The surface this binder covers is mostly helical. One part of it runs through V20, A23, V26, Y27, A30 and D33, mostly small or greasy residues with an acid at the far end. The other runs from E62 and A63 through A66, S67, P69 and V71 to a charged pair, R72 and E73, with G74 in the loop just after. The target is a YciI family protein from Nevskia, and the binder is an antibody Fv with a heavy chain (HC) and a light chain (LC). Residues are numbered sequentially along each chain as shown.

Target: MKHFLVESTYLVPLATLETVRGAHRVYLQAGIDQGMVLCAGPQASGVGGVILVRGDSQETIEAFFASDPYVREGFARYRYVEFKPVLHAPLLADWTGAA

Starting binder: VH: QVQLQESGPGLVAPSQSLSITCTVSGFSLTSRHYNWVRQPPGKGLEWLGMITNSGSTYYNSALKSRLSISKDNSKSQVFLKMNSLHTDDTARYYCARDEYASMRYWGQGTTVTVSS VL: DIVLTQSPASLSASVGETVTITCRASGNIYNFLAWYQQKQGKSPQLLVYYASNLADGVPSRFSGSGSGTQYSLKINSLQPDDFGSYYCQHSFPTITFGGGTKLEIK

A model of the two together, with the target as the first chain:
């Protein structure tokens, strides 16, 4: 089980992004339901978003996000940073634990 | 007006390779994903794979060992290669452009017949 | 991988009738489902995206509905131009087509 910070960068104006934002959030909720996505949200600066995810590999995570409405429409570019969650709050023990 | 046009070899012998070109006009290849879909005579649609706006590729798992998708952004072309052809690969081959998690724009398709 | 099962596989109906075609997913696809129409000898055309949104230029007698694993395409008051094949397609997370439904004139 590997863990990633995914940083999105918006490539279109926010008004254009809004045309699929609802579908994007449904897609992320599906990832949460599957235990893949921990949390996600827009950056305060408004230039992109952040998603915390886990999966077997970066290739698996990239395959999942290839069908994200933001990526499919070409409205955002995603960058993947693998990390090991060696420190975590007790609340996150199951999500960060070895499976 | 977005237009997609497939061009392929028409007739190919078994065990050989297939190459099909999708030429796109009216749109940049870097803004959306492009899909390849085939339809054998009298049969349904089968998704083959896609190339993302950034150039990553994903394939139908049953066929991925024989498929290769690439693109040339400067020529506005998307390419499909399929190796080790069988007669069962006889089909009409389409390229299609994504919009709203769906294949909004389709080419006319090109028929490929695999026979000796 | 999520499999789509369309039913019926074929259907005969008269002009003016209302028909419903169903698409069942083997797991939740979160409304990432599209419907396509294909007339004989032509390329597929998008009818519905995100389960229920009509594509531009599609007549309002077409409607999509459903959620979870069960989705439907309804065609009210069939016109002569509506006969052909219909396919569902999901994109969650992979891409797969249903087996198709052939709609023929009775």
């Amino acid at each position: 089980m590997k863990h990633f910070l995914v940083e999105s960068t918006y490539l279109v104006p926010l008004a254009t992004l809004e045309t699929v934002r609802g579908a994007h959030r449904v897609y992320l909720q599906a990832g949460i339901d599957q235990g893949m996505v921990l949390c996600a949200g827009p950056q305060a600066s408004g230039v992109g978003g952040v998603i915390l995810v886990r999966g077997d590999s970066q290739e698996t995570i990239e395959a999942f996000f290839a069908s994200d409405p933001y990526v499919r429409e070409g409205f955002a570019r995603y960058r993947y940073v693998e990390f090991k969650p060696v420190l975590h709050a007790p609340l996150l023990a199951d999500w960060t634990g070895a499976a | 007006q977005v237009q997609l046009q497939e061009s392929g070899p028409g007739l190919v012998a078994p065990s050989q390779s297939l190459s099909i070109t999708c030429t796109v006009s009216g749109f940049s290849l870097t803004s959306r994903h492009y899909n390849w879909v085939r339809q054998p005579p009298g049969k349904g649609l089968e998704w083959l794979g896609m190339i993302t706006n950034s150039g990553s590729t994903y394939y139908n798992s049953a066929l991925k060992s024989r498929l290769s998708i690439s693109k040339d952004n400067s020529k506005s072309q998307v390419f499909l290669k399929m190796n080790s052809l069988h007669t069962d690969d006889t089909a009409r081959y389409y390229c299609a452009r994504d919009e709203y998690a769906s294949m909004r724009y389709w080419g006319q398709g090109t028929t490929v017949t695999v026979s000796s | 991988d999520i499999v789509l099962t369309q039913s019926p596989a074929s259907l005969s109906a008269s002009v003016g009738e209302t028909v419903t075609i169903t698409c069942r997913a083997s797991g939740n696809i979160y409304n990432f489902l599209a419907w396509y129409q294909q007339k004989q000898g032509k390329s597929p055309q998008l009818l519905v995206y995100y389960a229920s949104n009509l594509a531009d230029g599609v007549p309002s007698r077409f409607s999509g509905s459903g959620s979870g694993t069960q989705y439907s395409l309804k065609i009210n008051s069939l016109q002569p131009d509506d006969f052909g094949s219909y396919y569902c397609q999901h994109s969650f997370p992979t891409i797969t087509f249903g087996g198709g439904t052939k709609l023929e004139i009775k």

In the starting model, HC covers the R72/E73 end and LC covers the greasy stretch. Each variant below is made on the template, meaning the best design so far, and is compared with it. The structures and the binding outcomes alike are computed, the latter from a model's score for the interface, and nothing here has been measured.

Q: If the edit LC Y30F were made, would binding to the target suffer?
A: Yes, binding is predicted to suffer, and the template stays as it was. Y30 sits in CDR-L1, where it packs against the target's V26 and A30 and hydrogen-bonds to D33. The model doesn't place F30 confidently, so its new contacts can't be read. Phenylalanine has no hydroxyl, so the likely cost is the polar link to D33.

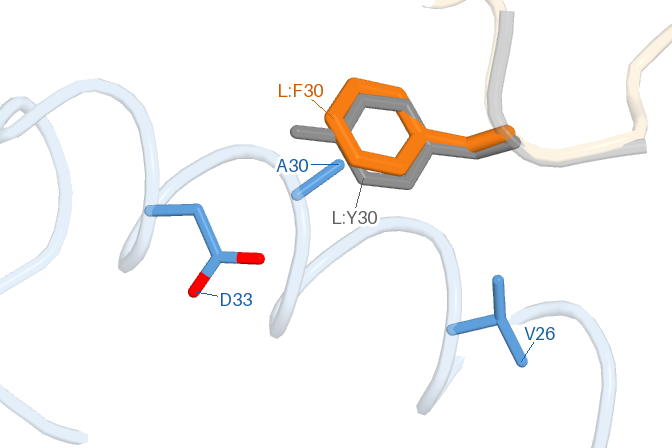
LC Y30F near the target's V26, A30 and D33, with the old side chain gray, the new one orange and the target's residues blue. These views use one predicted model apiece and draw its polar contacts as dashes; only those that persist from model to model count as bonds in the text.

Q: Does the binder bind the target better with LC F32L?
A: No, worse, by prediction, so F32 stays. This CDR-L1 phenylalanine lies against the target's A23, Y27 and P69. The pose of L32 is uncertain, but leucine is smaller and has no aromatic ring, so it probably fills this greasy patch less well.

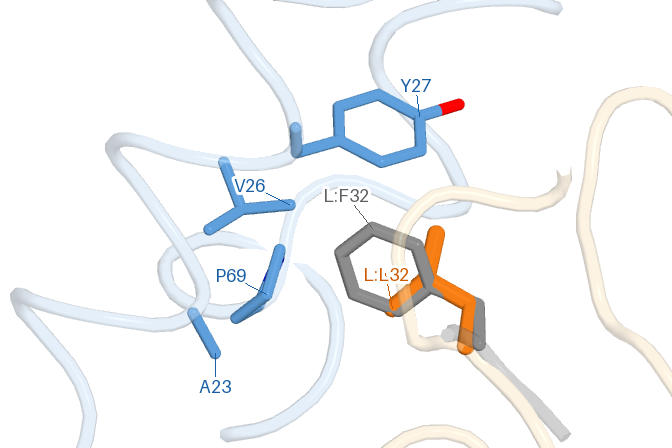
LC F32L at the target's A23, V26, Y27 and P69.

Q: If LC S91Y went into the binder, would the complex with the target be more or less stable?
A: Less stable, the model predicts, and the edit is dropped. S91, in CDR-L3, is a small residue that hydrogen-bonds to the target's R72. Y91 has no reliable pose. Tyrosine can also hydrogen-bond, so its much greater bulk is the likelier problem.

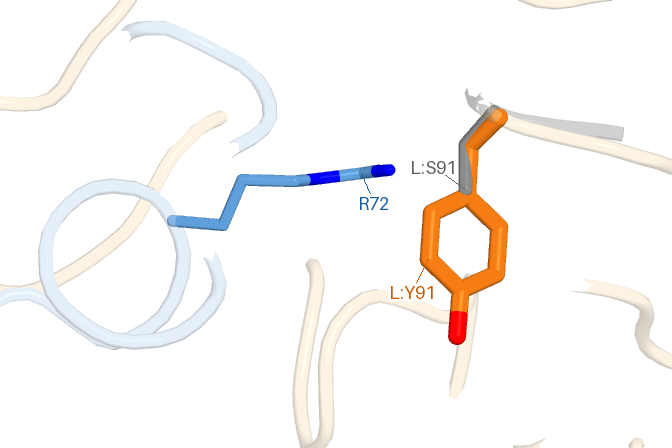
LC S91Y beside the target's R72.

Q: Choose one label for HC E99R: beneficial, detrimental, or neutral.
A: Beneficial, and by a large predicted margin, so R99 joins the template. E99, in CDR-H3, has only a marginal contact with the target's E73, and both residues are acids. R99 forms a salt bridge with E73. Swapping a like charge for an opposite one is a simple and probable reason for the gain.

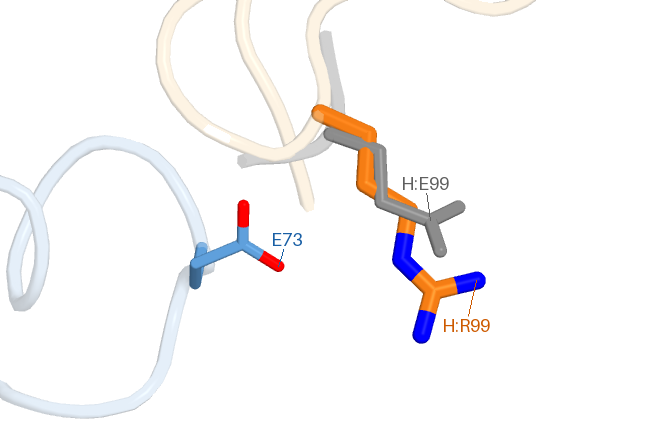
HC E99R facing the target's E73.

Q: Does HC A101V/LC F32L weaken the interaction between the binder and the target?
A: Yes, it is predicted to weaken the interaction greatly, and neither edit is kept. A101, in CDR-H3, packs against the target's R72, while F32 covers A23, V26, Y27 and P69. Neither new side chain is placed with confidence. F32L already looked harmful alone, so it may account for part of the drop, but the share due to A101V is unknown.

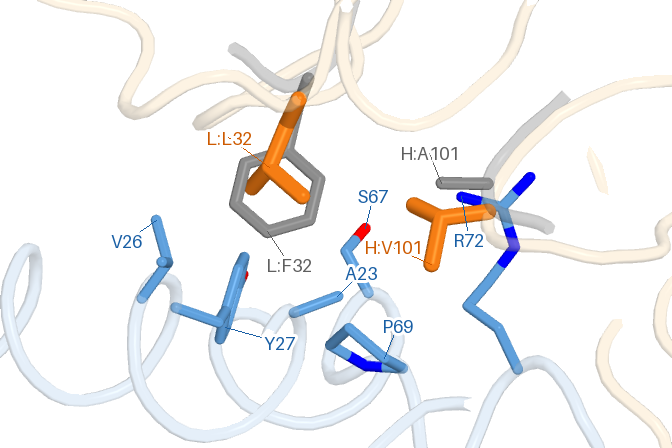
HC A101V and LC F32L with the target's A23, V26, Y27, S67, P69 and R72.

Q: What happens to binding in the HC D98V variant?
A: It likely goes down, and by a lot, so D98 remains. This CDR-H3 aspartate makes a salt bridge with the target's R72, although its negative charge also lies near E73. V98 has no dependable pose, but valine carries no charge and can't replace the salt bridge. That loss seems to outweigh any relief from the nearby acid.

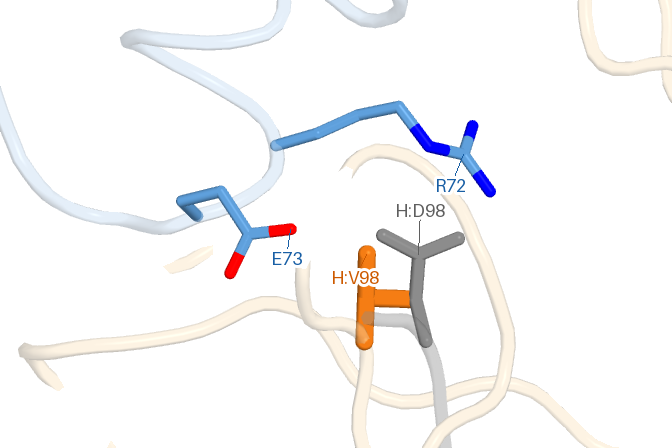
HC D98V near the target's R72 and E73.

Q: If the edit HC H33Y were made, would binding to the target suffer?
A: No, binding is predicted to improve, and Y33 enters the template alongside R99. Both H33 and Y33, in CDR-H1, hydrogen-bond to the backbone of the target's A66 and pack against R72. The tyrosine also packs against A66 but gives up V71. Elsewhere, HC R32 loses its packing on E73, and HC N53 loses a hydrogen bond to the backbone of V71. The contact list therefore doesn't clearly explain the gain, though tyrosine's larger aromatic ring may help.

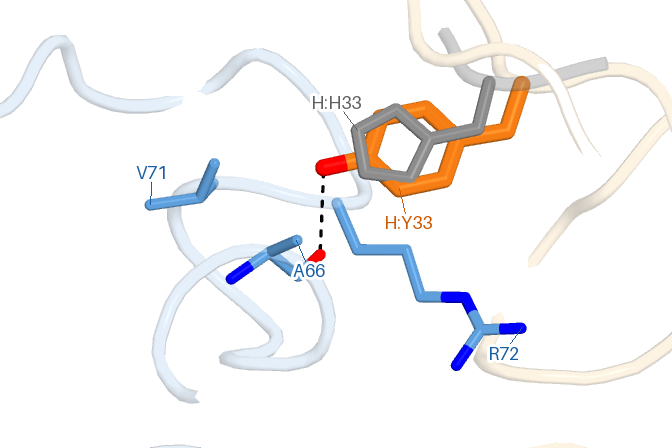
HC H33Y at the target's A66, V71 and R72.

Q: Does the binder bind the target better with HC Y58W/LC S91E?
A: No, far worse, by prediction, and the template is unchanged. In CDR-H2, Y58 packs against the target's A63 and A66, and W58 keeps only A63. In CDR-L3, E91 trades the serine's hydrogen bond to R72 for a salt bridge. The backbone hydrogen bond from LC P93 to S67 also disappears. The new charge pairing evidently doesn't rescue the variant, but the two edits' effects can't be separated.

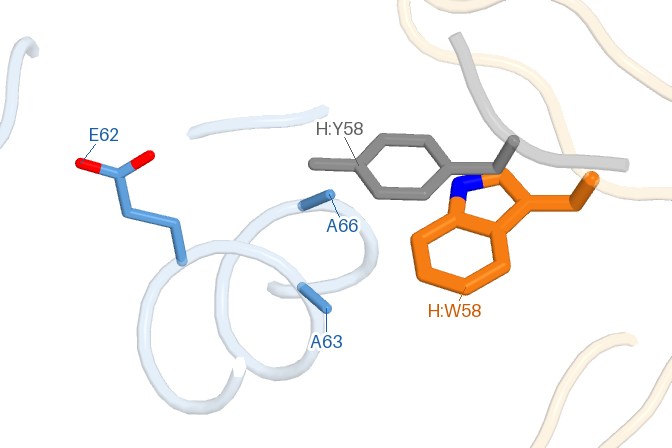
HC Y58W at the target's E62, A63 and A66.

Q: If LC Y30W/F32L went into the binder, would the complex with the target be more or less stable?
A: Much less stable, the model predicts, so both aromatic residues stay. W30 still packs against the target's V26 and A30, and now D33, but the hydrogen bond to D33 is gone. L32 keeps Y27 and loses A23 and P69. LC Y50 and F92 pick up packing on P69 and F64, without making up the difference. The thinner cover from L32 is a likely contributor, while W30 alone remains untested.

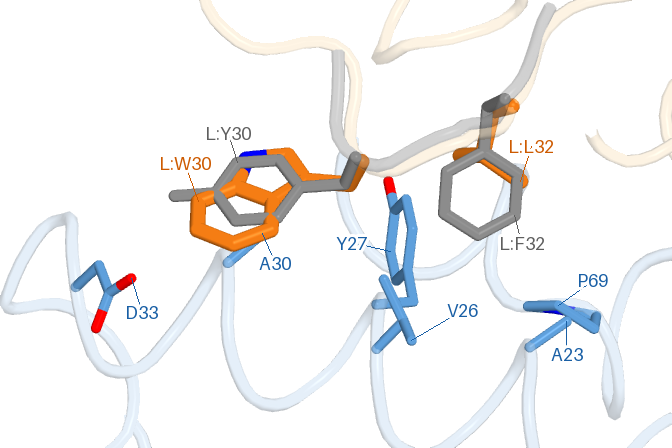
LC Y30W and F32L with the target's A23, V26, Y27, A30, D33 and P69.

Q: Choose one label for LC Y30R: beneficial, detrimental, or neutral.
A: Detrimental, by prediction, and Y30 is retained. On paper the contacts look sound: R30 still packs against the target's V26 and A30, a salt bridge to D33 replaces the hydrogen bond, and LC F32 gains contact with V26. They don't explain the drop. One possibility is that this spot favors an aromatic ring that also carries a polar group, which arginine lacks.

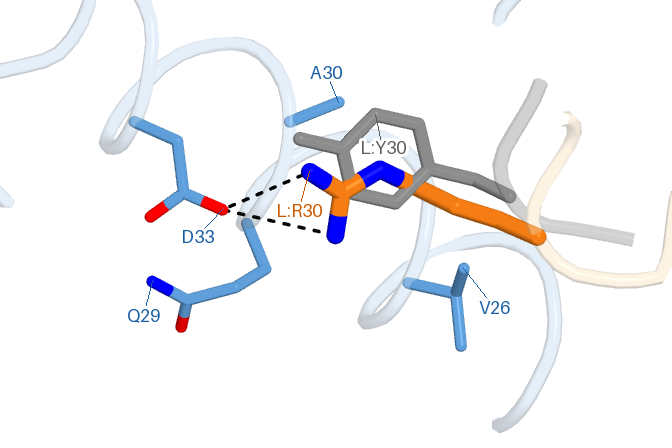
LC Y30R near the target's V26, Q29, A30 and D33.

Q: Does HC D98L weaken the interaction between the binder and the target?
A: Yes, it is predicted to weaken it severely, and D98 stays in place. L98 still packs against the target's R72, but the salt bridge is lost. Leucine also removes the negative charge sitting near E73, with no visible benefit. As with valine here, the likely reason is that a greasy side chain can't pair with R72's charge.

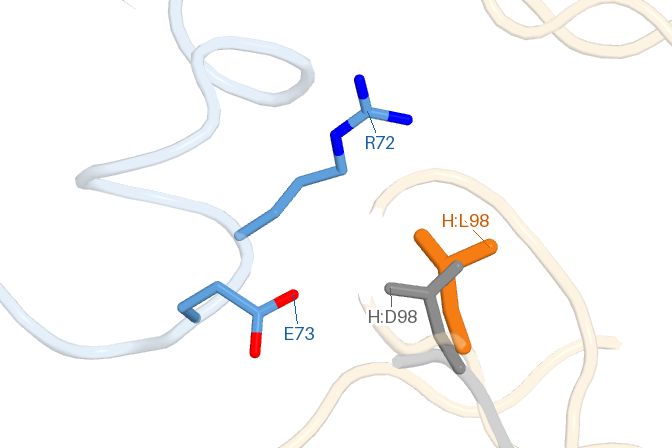
HC D98L beside the target's R72 and E73.

Q: What happens to binding in the HC N53T/LC F32L variant?
A: It likely goes down, so the template carries on without either edit. N53, in CDR-H2, makes only slight contact with the target's V71 and G74, and T53 makes none that lasts. L32 holds on to Y27 but loses A23 and P69. The shrunken greasy contact at position 32 is the more visible loss, though N53T isn't tested alone.

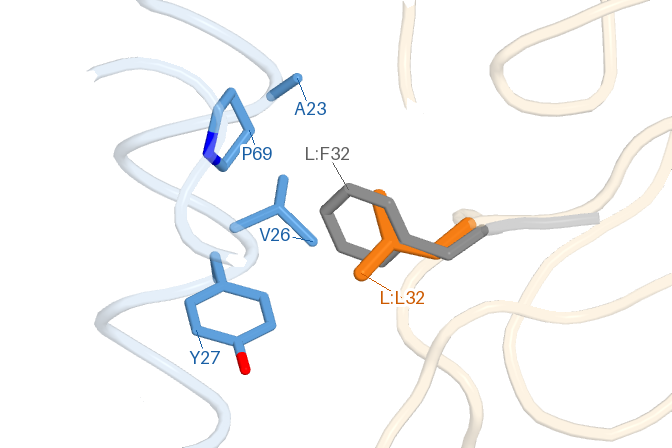
LC F32L at the target's A23, V26, Y27 and P69.

Q: If the edits HC Y33L/A101E were made, would binding to the target suffer?
A: Yes, binding is predicted to suffer badly, and both edits are left out. L33 still packs against the target's R72 but loses A66, including the hydrogen bond to its backbone, which leucine's side chain can't make. E101 gains a salt bridge with R72 and packing on P69. Meanwhile, HC R32 loses its salt bridge with E73. Small packing gains by HC Y58, LC F32 and LC F92 don't offset the damage, and the pair can't be untangled.

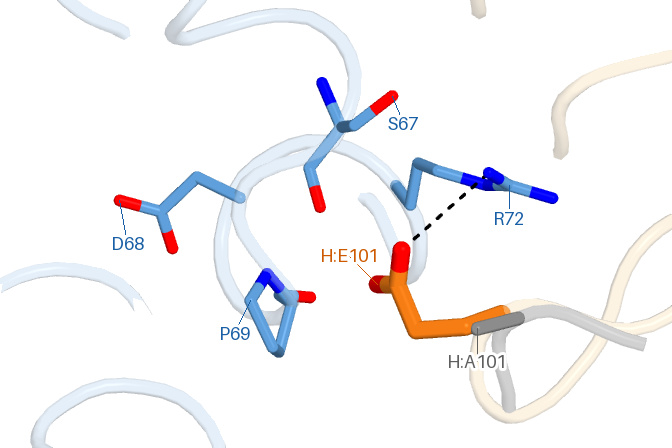
HC A101E near the target's S67, D68, P69 and R72.

Q: Does the binder bind the target better with HC Y33F/LC P93D?
A: No, far worse, by prediction, and the template keeps Y33 and P93. F33 retains packing on the target's R72 but loses A66 and the hydrogen bond to its backbone. D93, in CDR-L3, loses the backbone hydrogen bond that P93 makes to S67, and HC Y58 drops its contact with A63. Losing tyrosine's hydroxyl probably matters, but the second edit clouds the case.

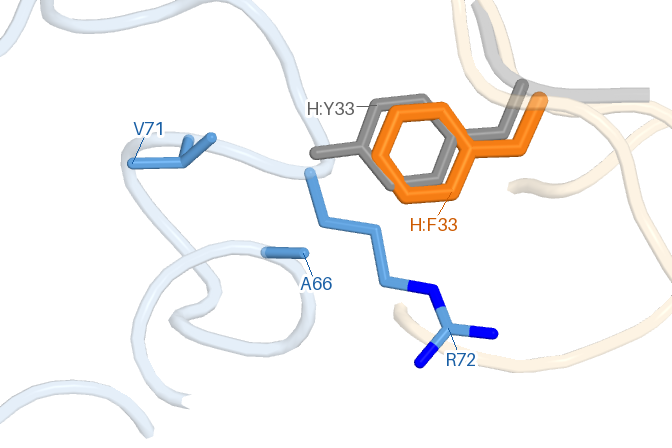
HC Y33F at the target's A66, V71 and R72.

Q: If HC Y100W went into the binder, would the complex with the target be more or less stable?
A: About equally stable, the model predicts, so the template is left alone. In CDR-H3, both Y100 and W100 pack against the target's V20 and E73, and both make a backbone hydrogen bond to E73. With one large aromatic residue replacing another and the contacts intact, little change is unsurprising.

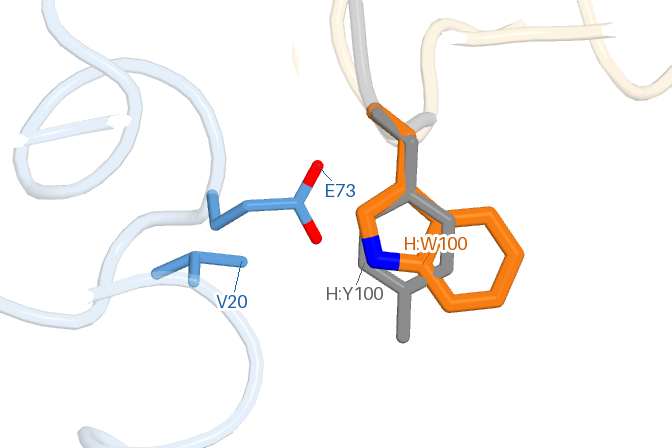
HC Y100W near the target's V20 and E73.

Q: Choose one label for LC Y30V: beneficial, detrimental, or neutral.
A: Detrimental, with a large predicted loss, and Y30 stays. V30 packs against the target's V26 only, giving up A30 and the hydrogen bond to D33. Valine is smaller, has no ring and has no polar group, so it probably fails on both the greasy and the polar side of this site.

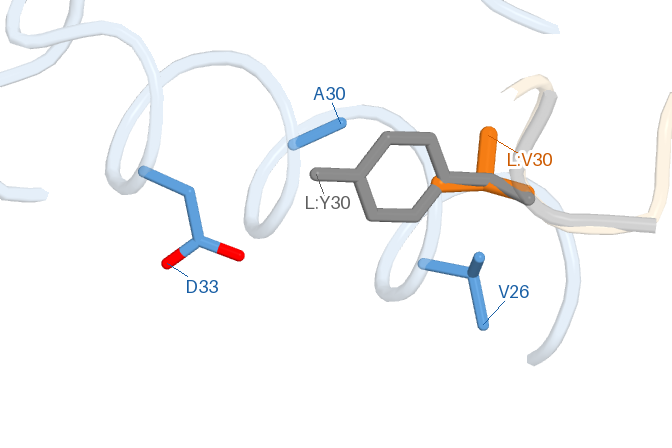
LC Y30V beside the target's V26, A30 and D33.

Q: Does HC M50H weaken the interaction between the binder and the target?
A: No, the interaction is predicted to be essentially unaffected, and M50 is kept. This CDR-H2 residue has only a faint contact with the target's S67, and H50 has an equally faint one with R72. A position that contributes so little probably has little to lose.

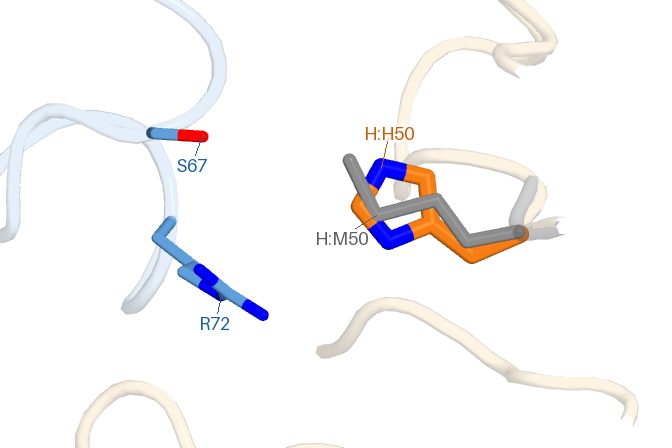
HC M50H near the target's S67 and R72.

Q: What happens to binding in the LC N31G/I95T variant?
A: It likely goes up, and both edits join the template. N31, in CDR-L1, has no lasting contact with the target, and neither does G31. I95, in CDR-L3, just reaches R72, and T95 loses even that. The one gain is LC F32 packing against V26. The contacts don't really explain the improvement, and nothing shows which edit matters.

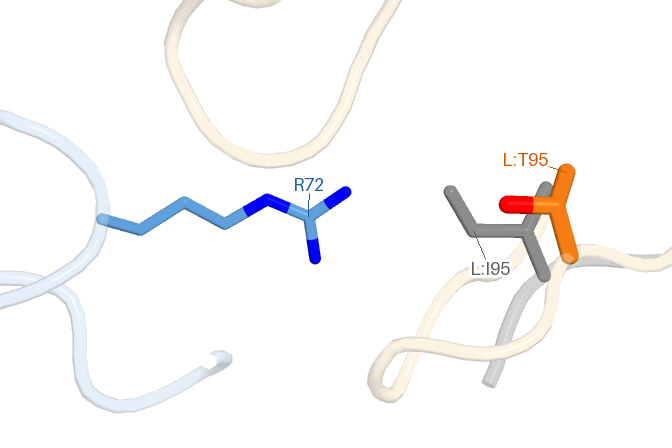
LC I95T beside the target's R72.

The last template is the best design overall, and it is predicted to bind far better than the start. It carries HC H33Y, HC E99R, LC N31G and LC I95T.

Final binder: VH: QVQLQESGPGLVAPSQSLSITCTVSGFSLTSRYYNWVRQPPGKGLEWLGMITNSGSTYYNSALKSRLSISKDNSKSQVFLKMNSLHTDDTARYYCARDRYASMRYWGQGTTVTVSS VL: DIVLTQSPASLSASVGETVTITCRASGNIYGFLAWYQQKQGKSPQLLVYYASNLADGVPSRFSGSGSGTQYSLKINSLQPDDFGSYYCQHSFPTTTFGGGTKLEIK

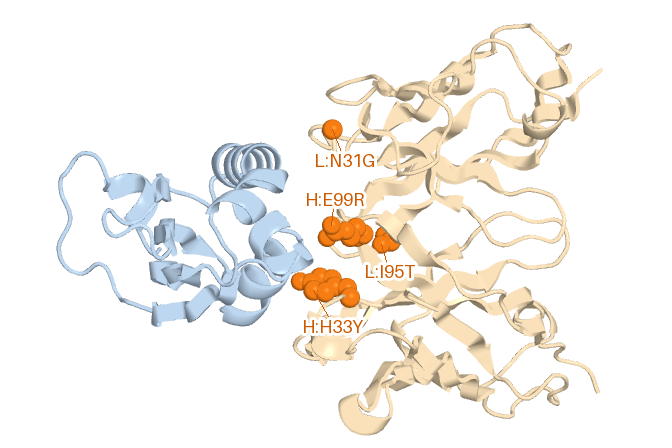
The whole final complex, with the target pale blue, the binder pale orange and the side chains that differ from the start as orange spheres.

What does this target want from a binder? At its charged end, the predictions favor opposite charges: an acid at HC 98 for R72, where both greasy replacements fare far worse, and arginine at HC 99 for E73. HC 33 favors tyrosine over histidine. Leucine and phenylalanine there appear only in paired edits that fare far worse, so the value of its hydroxyl is likely but not isolated.

Along the greasy stretch, LC 32 calls for phenylalanine: leucine does worse alone and in every combination tried. LC 30 favors tyrosine, which joins packing on V26 and A30 to a hydrogen bond with D33. Phenylalanine, arginine and valine all do worse there, and tryptophan does so alongside F32L. At LC 91, small, polar serine is the safer choice for R72, since tyrosine does worse alone and glutamate does worse in a pair.

HC 100 accepts either tyrosine or tryptophan, and HC 50 seems indifferent to the one change tried. HC 53, 58 and 101 and LC 93 change only alongside other edits, so their own preferences stay open. The predictions advise against trading away the aromatic residues at LC 30 and 32 or the acid at HC 98, and against assuming that a new salt bridge is enough: arginine at LC 30 gains one and still fares worse.